An asparagine at the end of a helix lay at the heart of the site studied here, flanked by a glutamate and a valine. The target was a DUF1659 domain-containing protein from the Terrabacteria group, possibly a single domain of the full protein, and the binder was a nanobody of 112 residues. None of the binders was made or assayed, and every structure and binding effect described is a prediction.

The target sequence was: MGKMQLLFSNEVTLDDNRSMRLEYKITENLKADSGEPYYGIQIAKYLGNNVEIDEIKGISYSKDKVEAIIKILYENVVTPISMVEIIDDLITLEAV

The starting nanobody sequence was: EVQLVESGGGLVQAGGSLRLSCVASGISIRNRNIAWYRQPPGNERDWVATIHSGGRNYADSVKGRFTVSRDNAKNTLYLQMNSLEPEDTATYYCWDISAKIWGQGTLVTVSS

The two are predicted to dock like this:
């Protein structure tokens, strides 16, 4: 029962003329025990015929906080391979 | 120890140009994603531009006016700012999200 909304996308032409497209989505899932929406992040990278996707399904009950994180990921062109480490760092710094 | 040091800020009249520098140490800027942010007086930091291996991305408010570039030999990132407006007045920072380090910034004041 997840919902997903595209918030940002990038399309860039690499030096070798391949086109890379990145999609940054917020996901919403309801907690089984409470029914409250819990928000996560998905990043998809499309490069030639290759698709690379990673996701953290639950980060915060605050949609605004997750949207702010996604904005930073988009601004810094974060890719799926590095997203989990970077998101963990962003959450940890804010929690301190 | 990773450091990013911004310089090149100053007072400039509207319509003018200015080039900012961000000198990195402790890391090589080659193929890294590095961004410029700015903080207008009394406001939060806003994203300006990012240079990455696939190119350069810009905030809508600066597209066509600002250009980011890098000189790998000098380990330096540049922000060329043209057609400056009073709304561009801010302290400008470069930032490496992987290193999580902000510099002290460089102040740009655009007078009308």

Residues were numbered sequentially along each chain, not by an antibody scheme. In the starting model, the target's Asn76 and its neighbors Glu75 and Val77 were held by hydrogen bonds from the binder's Asn33 in CDR1, Thr50 in CDR2, and Tyr37 and Trp47 in the framework. The rest of CDR2 faced the target's Asn10 and Val12, on a strand, while CDR3 lay against helical residues from Ile72 to Leu93. Each mutant was compared with the working design, the best found up to that point.

The first mutant combined two CDR2 mutations, histidine 52 to asparagine and serine 53 to leucine. His52 had rested against the target's Val12 and Val77, and Ser53 had only grazed its Asp15. The pair was computed to be strongly unfavorable, and the complex could not be modelled reliably. Removing a ring from between the valines was a plausible cause, but the two mutations could not be judged separately.

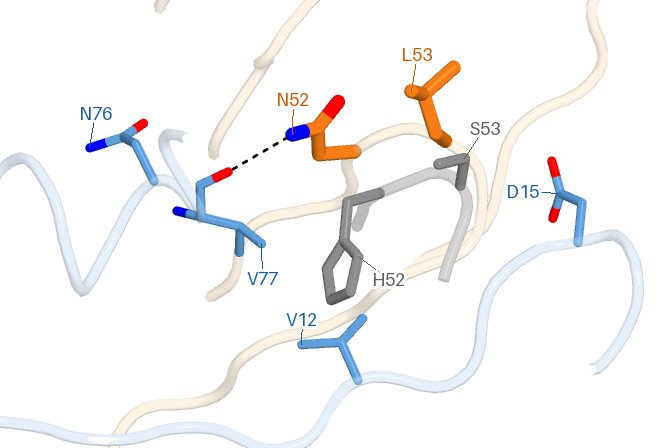
Histidine 52 to asparagine and serine 53 to leucine near the target's Val12, Asp15, Asn76 and Val77, with old side chains in gray, new ones in orange and target residues in blue. These views use one predicted model apiece and draw its polar contacts as dashes; the text counts only contacts that most of the models share.

Further along CDR2, glycine 54 was changed to alanine. The glycine had brushed the target's Val12, Thr13 and Leu14. This mutant was expected to be a weaker binder. Its new methyl group met the target's Leu14, but the binder's His52 lost Val12, its Asn57 traded a hydrogen bond to Asn10 for one to the Tyr74 backbone, and other contacts shifted. Even a small side chain seemed to unsettle the loop.

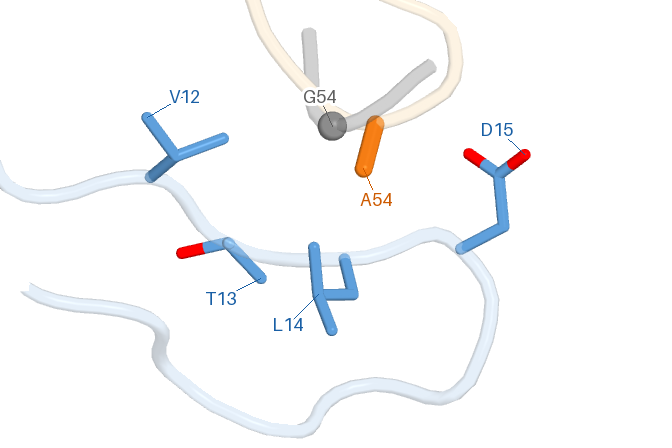
Glycine 54 to alanine, with the target's Val12, Thr13, Leu14 and Asp15.

In CDR1, asparagine 33 to aspartate altered a residue that had hydrogen-bonded to the target backbone at Asn76 and Val77. The modelled interaction got much weaker, and no trustworthy arrangement emerged. Aspartate resembles asparagine in shape but cannot donate a hydrogen bond, so it probably set a negative charge against backbone oxygens that needed a donor.

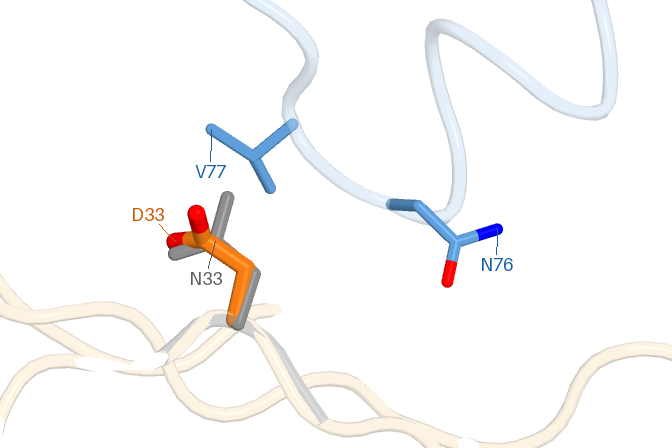
Asparagine 33 to aspartate, laid onto the earlier design's pose, with the target's Asn76 and Val77.

Alanine 35 to glycine removed a CDR1 methyl group that had lain just within reach of the target's Asn76. The mutant ranked far worse. The glycine made no lasting contact, and the binder's Tyr37 no longer leaned on the target's Glu75. These small changes hardly explained so large an effect, although the methyl may have filled space or steadied its strand.

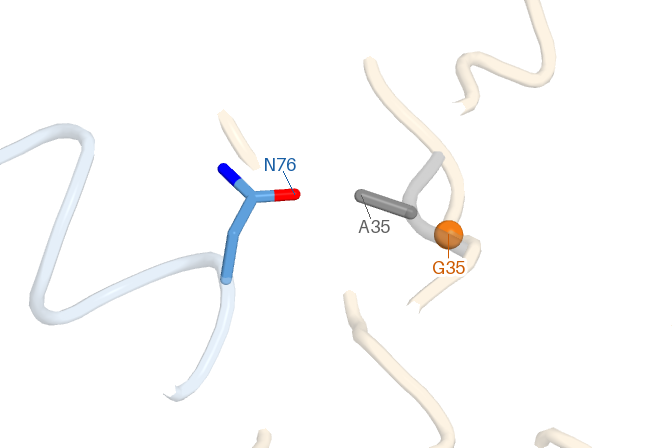
Alanine 35 to glycine, with the target's Asn76.

Asparagine 31 to aspartate, in CDR1, was then paired with histidine 52 to phenylalanine. Asn31 had made no persistent contact, whereas His52 had sat against the target's Val12 and Val77. Together the mutations were expected to help, and both entered the working design. Phe52 kept the valines and reached the target's Met20, while Asp31 stayed clear of the interface. The binder's Thr50 also met Val77, though its Asn57 lost the bond to Asn10. A nonpolar ring on a nonpolar patch was the likelier source of the gain, but neither mutation was examined alone.

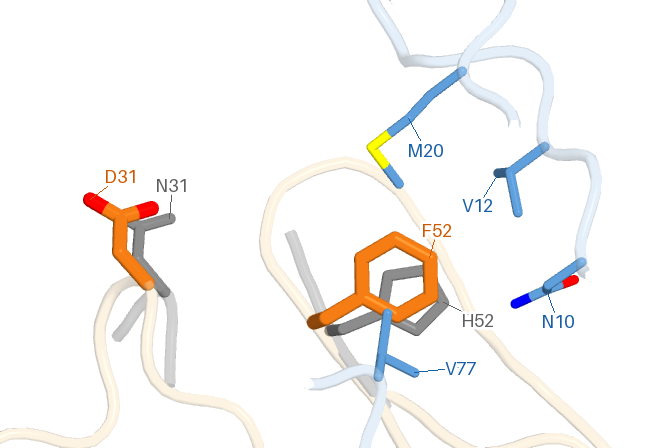
Histidine 52 to phenylalanine and asparagine 31 to aspartate, with the target's Asn10, Val12, Met20 and Val77.

Glycine 55 to serine added a side chain at a CDR2 position that had skimmed the target's Val12. The mutation was computed to be unfavorable. Ser55 nevertheless settled against Val12 and formed a backbone hydrogen bond with the target's Thr13, and the binder's Ser53 and Gly54 gained bonds to Asp15. The contacts did not account for the result; possibly the loop needed a backbone conformation that glycine adopts more easily.

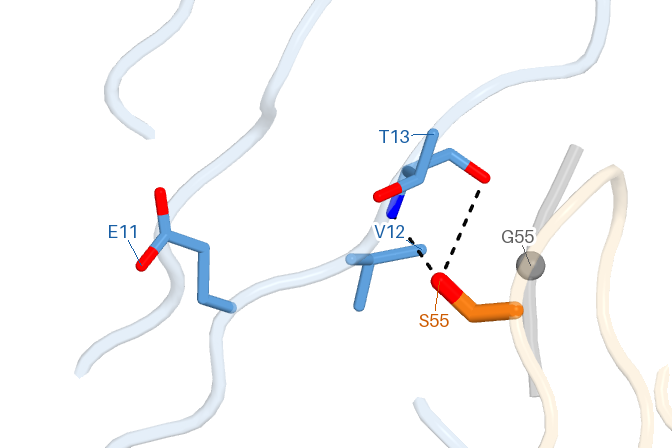
Glycine 55 to serine, with the target's Glu11, Val12 and Thr13.

Asparagine 57 to serine shortened a CDR2 residue that by then had only glancing contact with the target's Asn10, Tyr74, Glu75 and Val77. The modelled interaction got stronger, and the mutation was kept. Ser57 hydrogen-bonded to Asn10, the binder's Phe52 extended to Leu14, and its Arg56 formed a salt bridge with Asp15, although Trp95 in CDR3 drew away from Ile72 and Asn76. The smaller polar group may have let CDR2 sit more snugly along the target's strand.

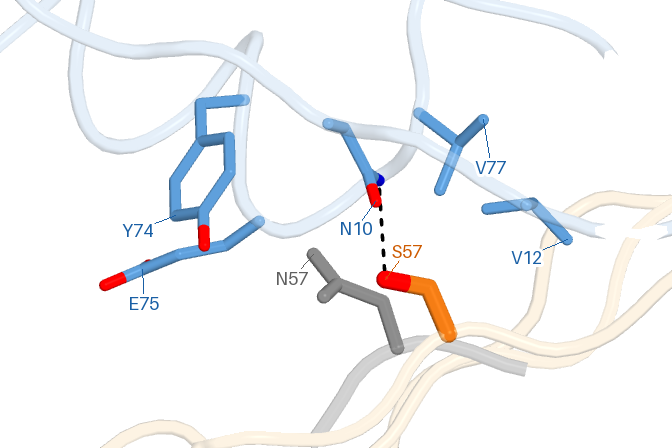
Asparagine 57 to serine, with the target's Asn10, Val12, Tyr74, Glu75 and Val77.

Phenylalanine 52 to asparagine and glycine 55 to phenylalanine together moved the aromatic ring along CDR2. Phe52 had covered the target's Val12, Leu14, Met20 and Val77, while Gly55 had been at the fringe of Leu14 and Asp15. The result was expected to be a much weaker binder. Asn52 retained only Val77, bonding to its backbone, and Phe55 spread over Asn10, Val12, Met20, Arg21, Leu22 and Val77. The links from the binder's Gly54 and Arg56 to the target's Asp15 disappeared. A ring at 55 apparently could not stand in for one at 52, though either mutation might have carried the penalty.

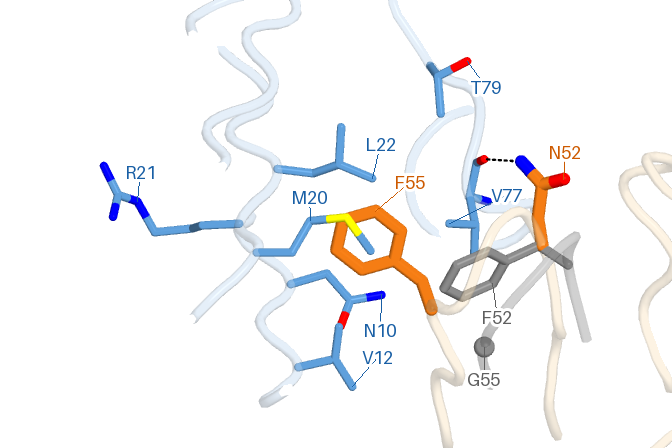
Phenylalanine 52 to asparagine and glycine 55 to phenylalanine, with the target's Asn10, Val12, Met20, Arg21, Leu22, Val77 and Thr79.

Arginine 56 to lysine kept the positive charge of the CDR2 residue that had paired with the target's Asp15. The mutant ranked about the same, and arginine stayed. Lys56 formed no salt bridge and merely brushed the target's Val12, which suggested that the ion pair itself was worth little.

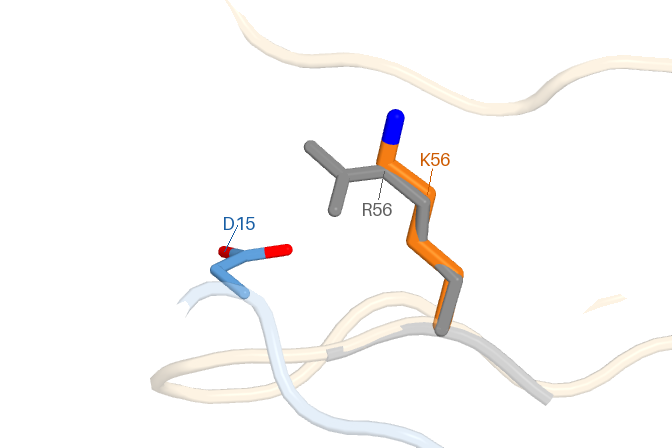
Arginine 56 to lysine, with the target's Asp15.

Arginine 56 to glycine removed that same partner of Asp15 altogether. This was expected to hurt greatly. Gly56 had no regular contact, and the backbone hydrogen bond between the binder's Gly54 and the target's Asp15 was lost. Since lysine had managed without the salt bridge, the likelier causes were the loss of positive charge or the floppiness of three consecutive glycines.

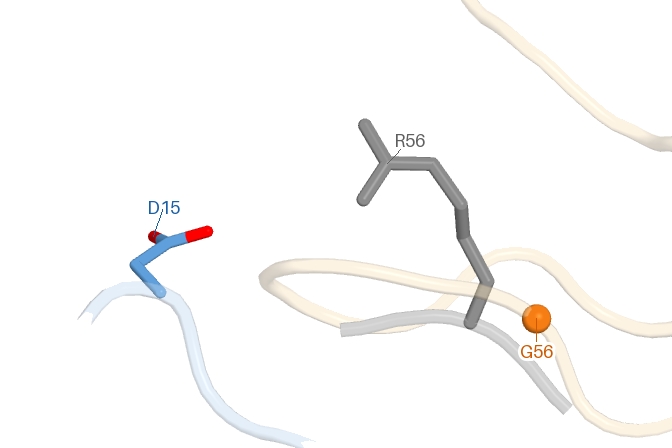
Arginine 56 to glycine, with the target's Asp15.

Alanine 35 to arginine placed a long, charged side chain where the methyl had lightly met the target's Asn76. The mutant ranked far worse and gave no dependable model of the complex. The nearby Glu75 of the target might have offered a countercharge, but there was probably no room for arginine.

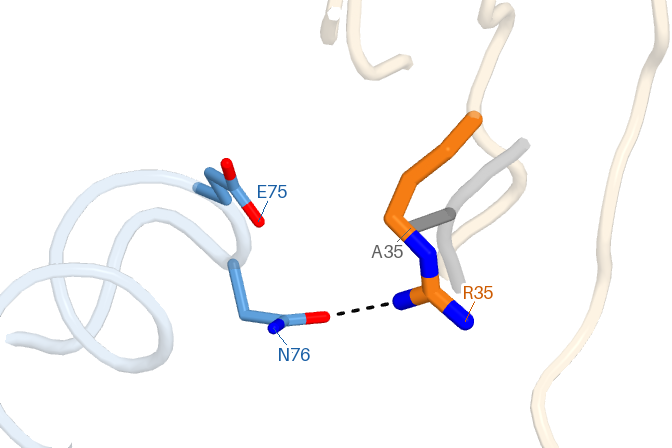
Alanine 35 to arginine, with the target's Glu75 and Asn76.

Threonine 50 to lysine replaced a CDR2 residue that had bonded to the target's Glu75 backbone and nestled against Asn76 and Val77. The mutation was computed to be highly unfavorable, with the binding geometry left uncertain. Lysine presumably both removed a well-placed hydroxyl and crowded the center of the interface.

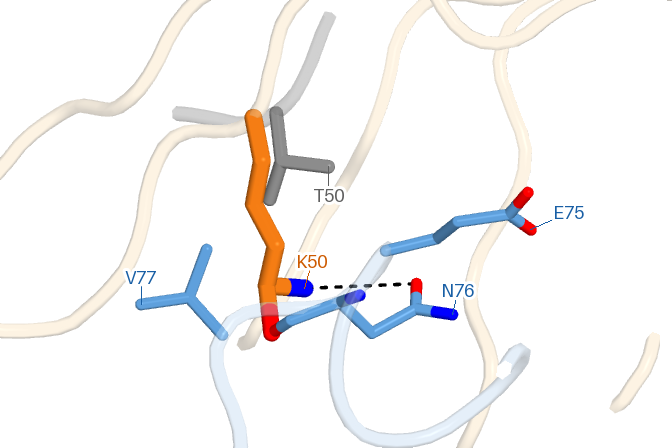
Threonine 50 to lysine, with the target's Glu75, Asn76 and Val77.

Alanine 35 to aspartate put a short acid in place of the methyl at the edge of the target's Asn76. A much weaker binder was expected, and its placement on the target was unresolved. The carboxylate would probably have been shielded from water and close to the like charge of the target's Glu75.

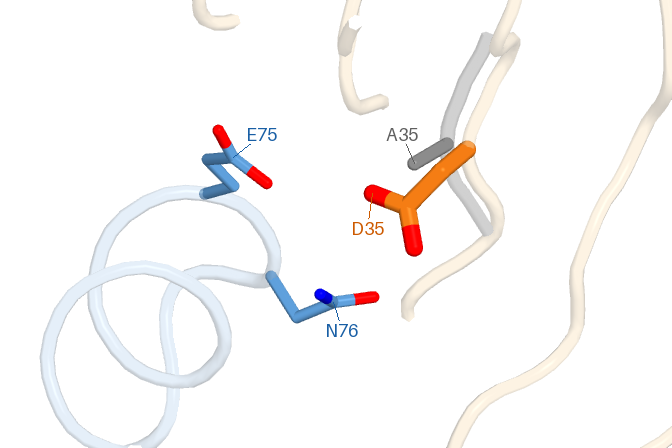
Alanine 35 to aspartate, with the target's Glu75 and Asn76.

In CDR3, lysine 100 to leucine changed a residue that had lain along the target's Asp89 and Leu93 and formed a salt bridge with Asp89. The mutant was expected to be a stronger binder and became the working design. Leu100 touched the same residues without the bridge, and the binder's Trp95 returned to Ile72 and Asn76. An exposed ion pair often contributes little, because water competes for both charges, and nonpolar contact with Leu93 may have been worth more.

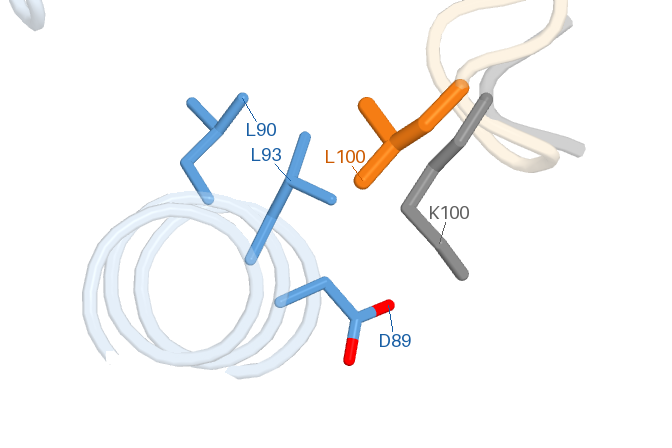
Lysine 100 to leucine, with the target's Asp89, Leu90 and Leu93.

Alanine 35 to glutamate brought a longer acid to the position bordering the target's Asn76. The modelled interaction became far weaker, with no credible docked structure. Taken with glycine, arginine and aspartate, this suggested a confined space that suited a methyl group but accepted neither a gap nor a larger, charged side chain.

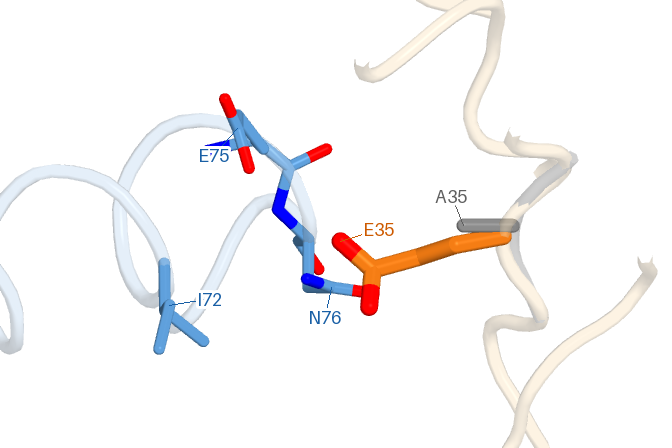
Alanine 35 to glutamate, laid onto the earlier design's pose, with the target's Ile72, Glu75 and Asn76.

Glycine 55 to phenylalanine was also examined alone, with Phe52 in place. The glycine had made only faint contact with the target's Leu14 and Asp15. The mutant ranked worse. Phe55 again covered Asn10, Val12, Met20, Arg21, Leu22 and Val77, but the whole binder shifted: its Ile97 gained Val78, its Tyr37 lost Glu75, and its Phe52 lost Val12. As with serine, added contact did not make up for losing glycine, and here the two rings may also have competed for one patch.

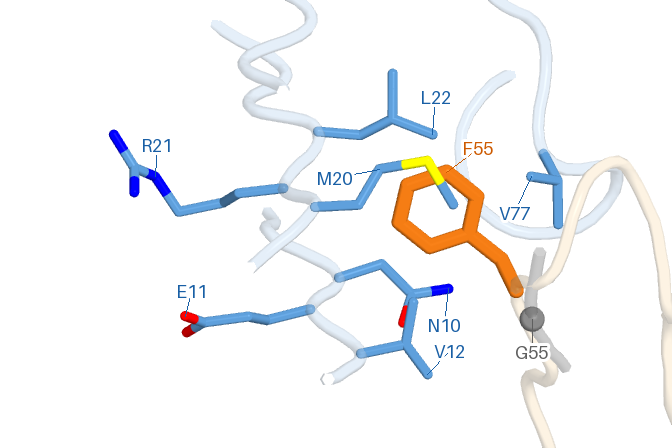
Glycine 55 to phenylalanine, with the old binder laid onto the new pose and the target's Asn10, Glu11, Val12, Met20, Arg21, Leu22 and Val77.

The best design therefore carried asparagine 31 to aspartate, histidine 52 to phenylalanine, asparagine 57 to serine and lysine 100 to leucine. It was expected to be a much stronger binder than the starting nanobody, and its interface was modelled with confidence.

Its sequence was: EVQLVESGGGLVQAGGSLRLSCVASGISIRDRNIAWYRQPPGNERDWVATIFSGGRSYADSVKGRFTVSRDNAKNTLYLQMNSLEPEDTATYYCWDISALIWGQGTLVTVSS

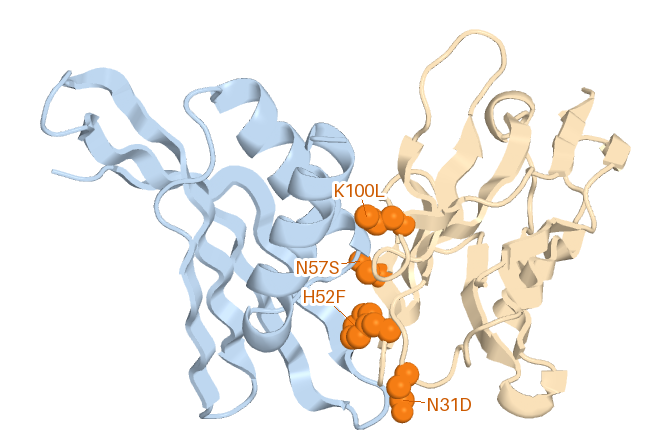
The whole final complex, with the target in pale blue, the binder in pale orange and the side chains that differ from the start as orange spheres.

Overall, the predictions favored a close-fitting, uncharged polar center against the target's Glu75, Asn76 and Val77. The binder supplied it with a hydrogen-bond donor at Asn33, a methyl at Ala35 and a compact hydroxyl at Thr50, supported by Tyr37 and Trp47, which were never varied. To either side, they favored nonpolar side chains: phenylalanine at 52 over the target's Val12, Leu14, Met20 and Val77, and leucine at 100 against Leu93, alongside the unchanged Trp95 and Ile97. Within CDR2, they preferred serine at 57 for the target's Asn10, a long basic residue at 56, and glycine at 54 and 55. The changes to avoid were charge at 33, 35 or 50, glycine at 35 or 56, side chains at 54 or 55 even when they added contacts, and probably the loss of the ring at 52.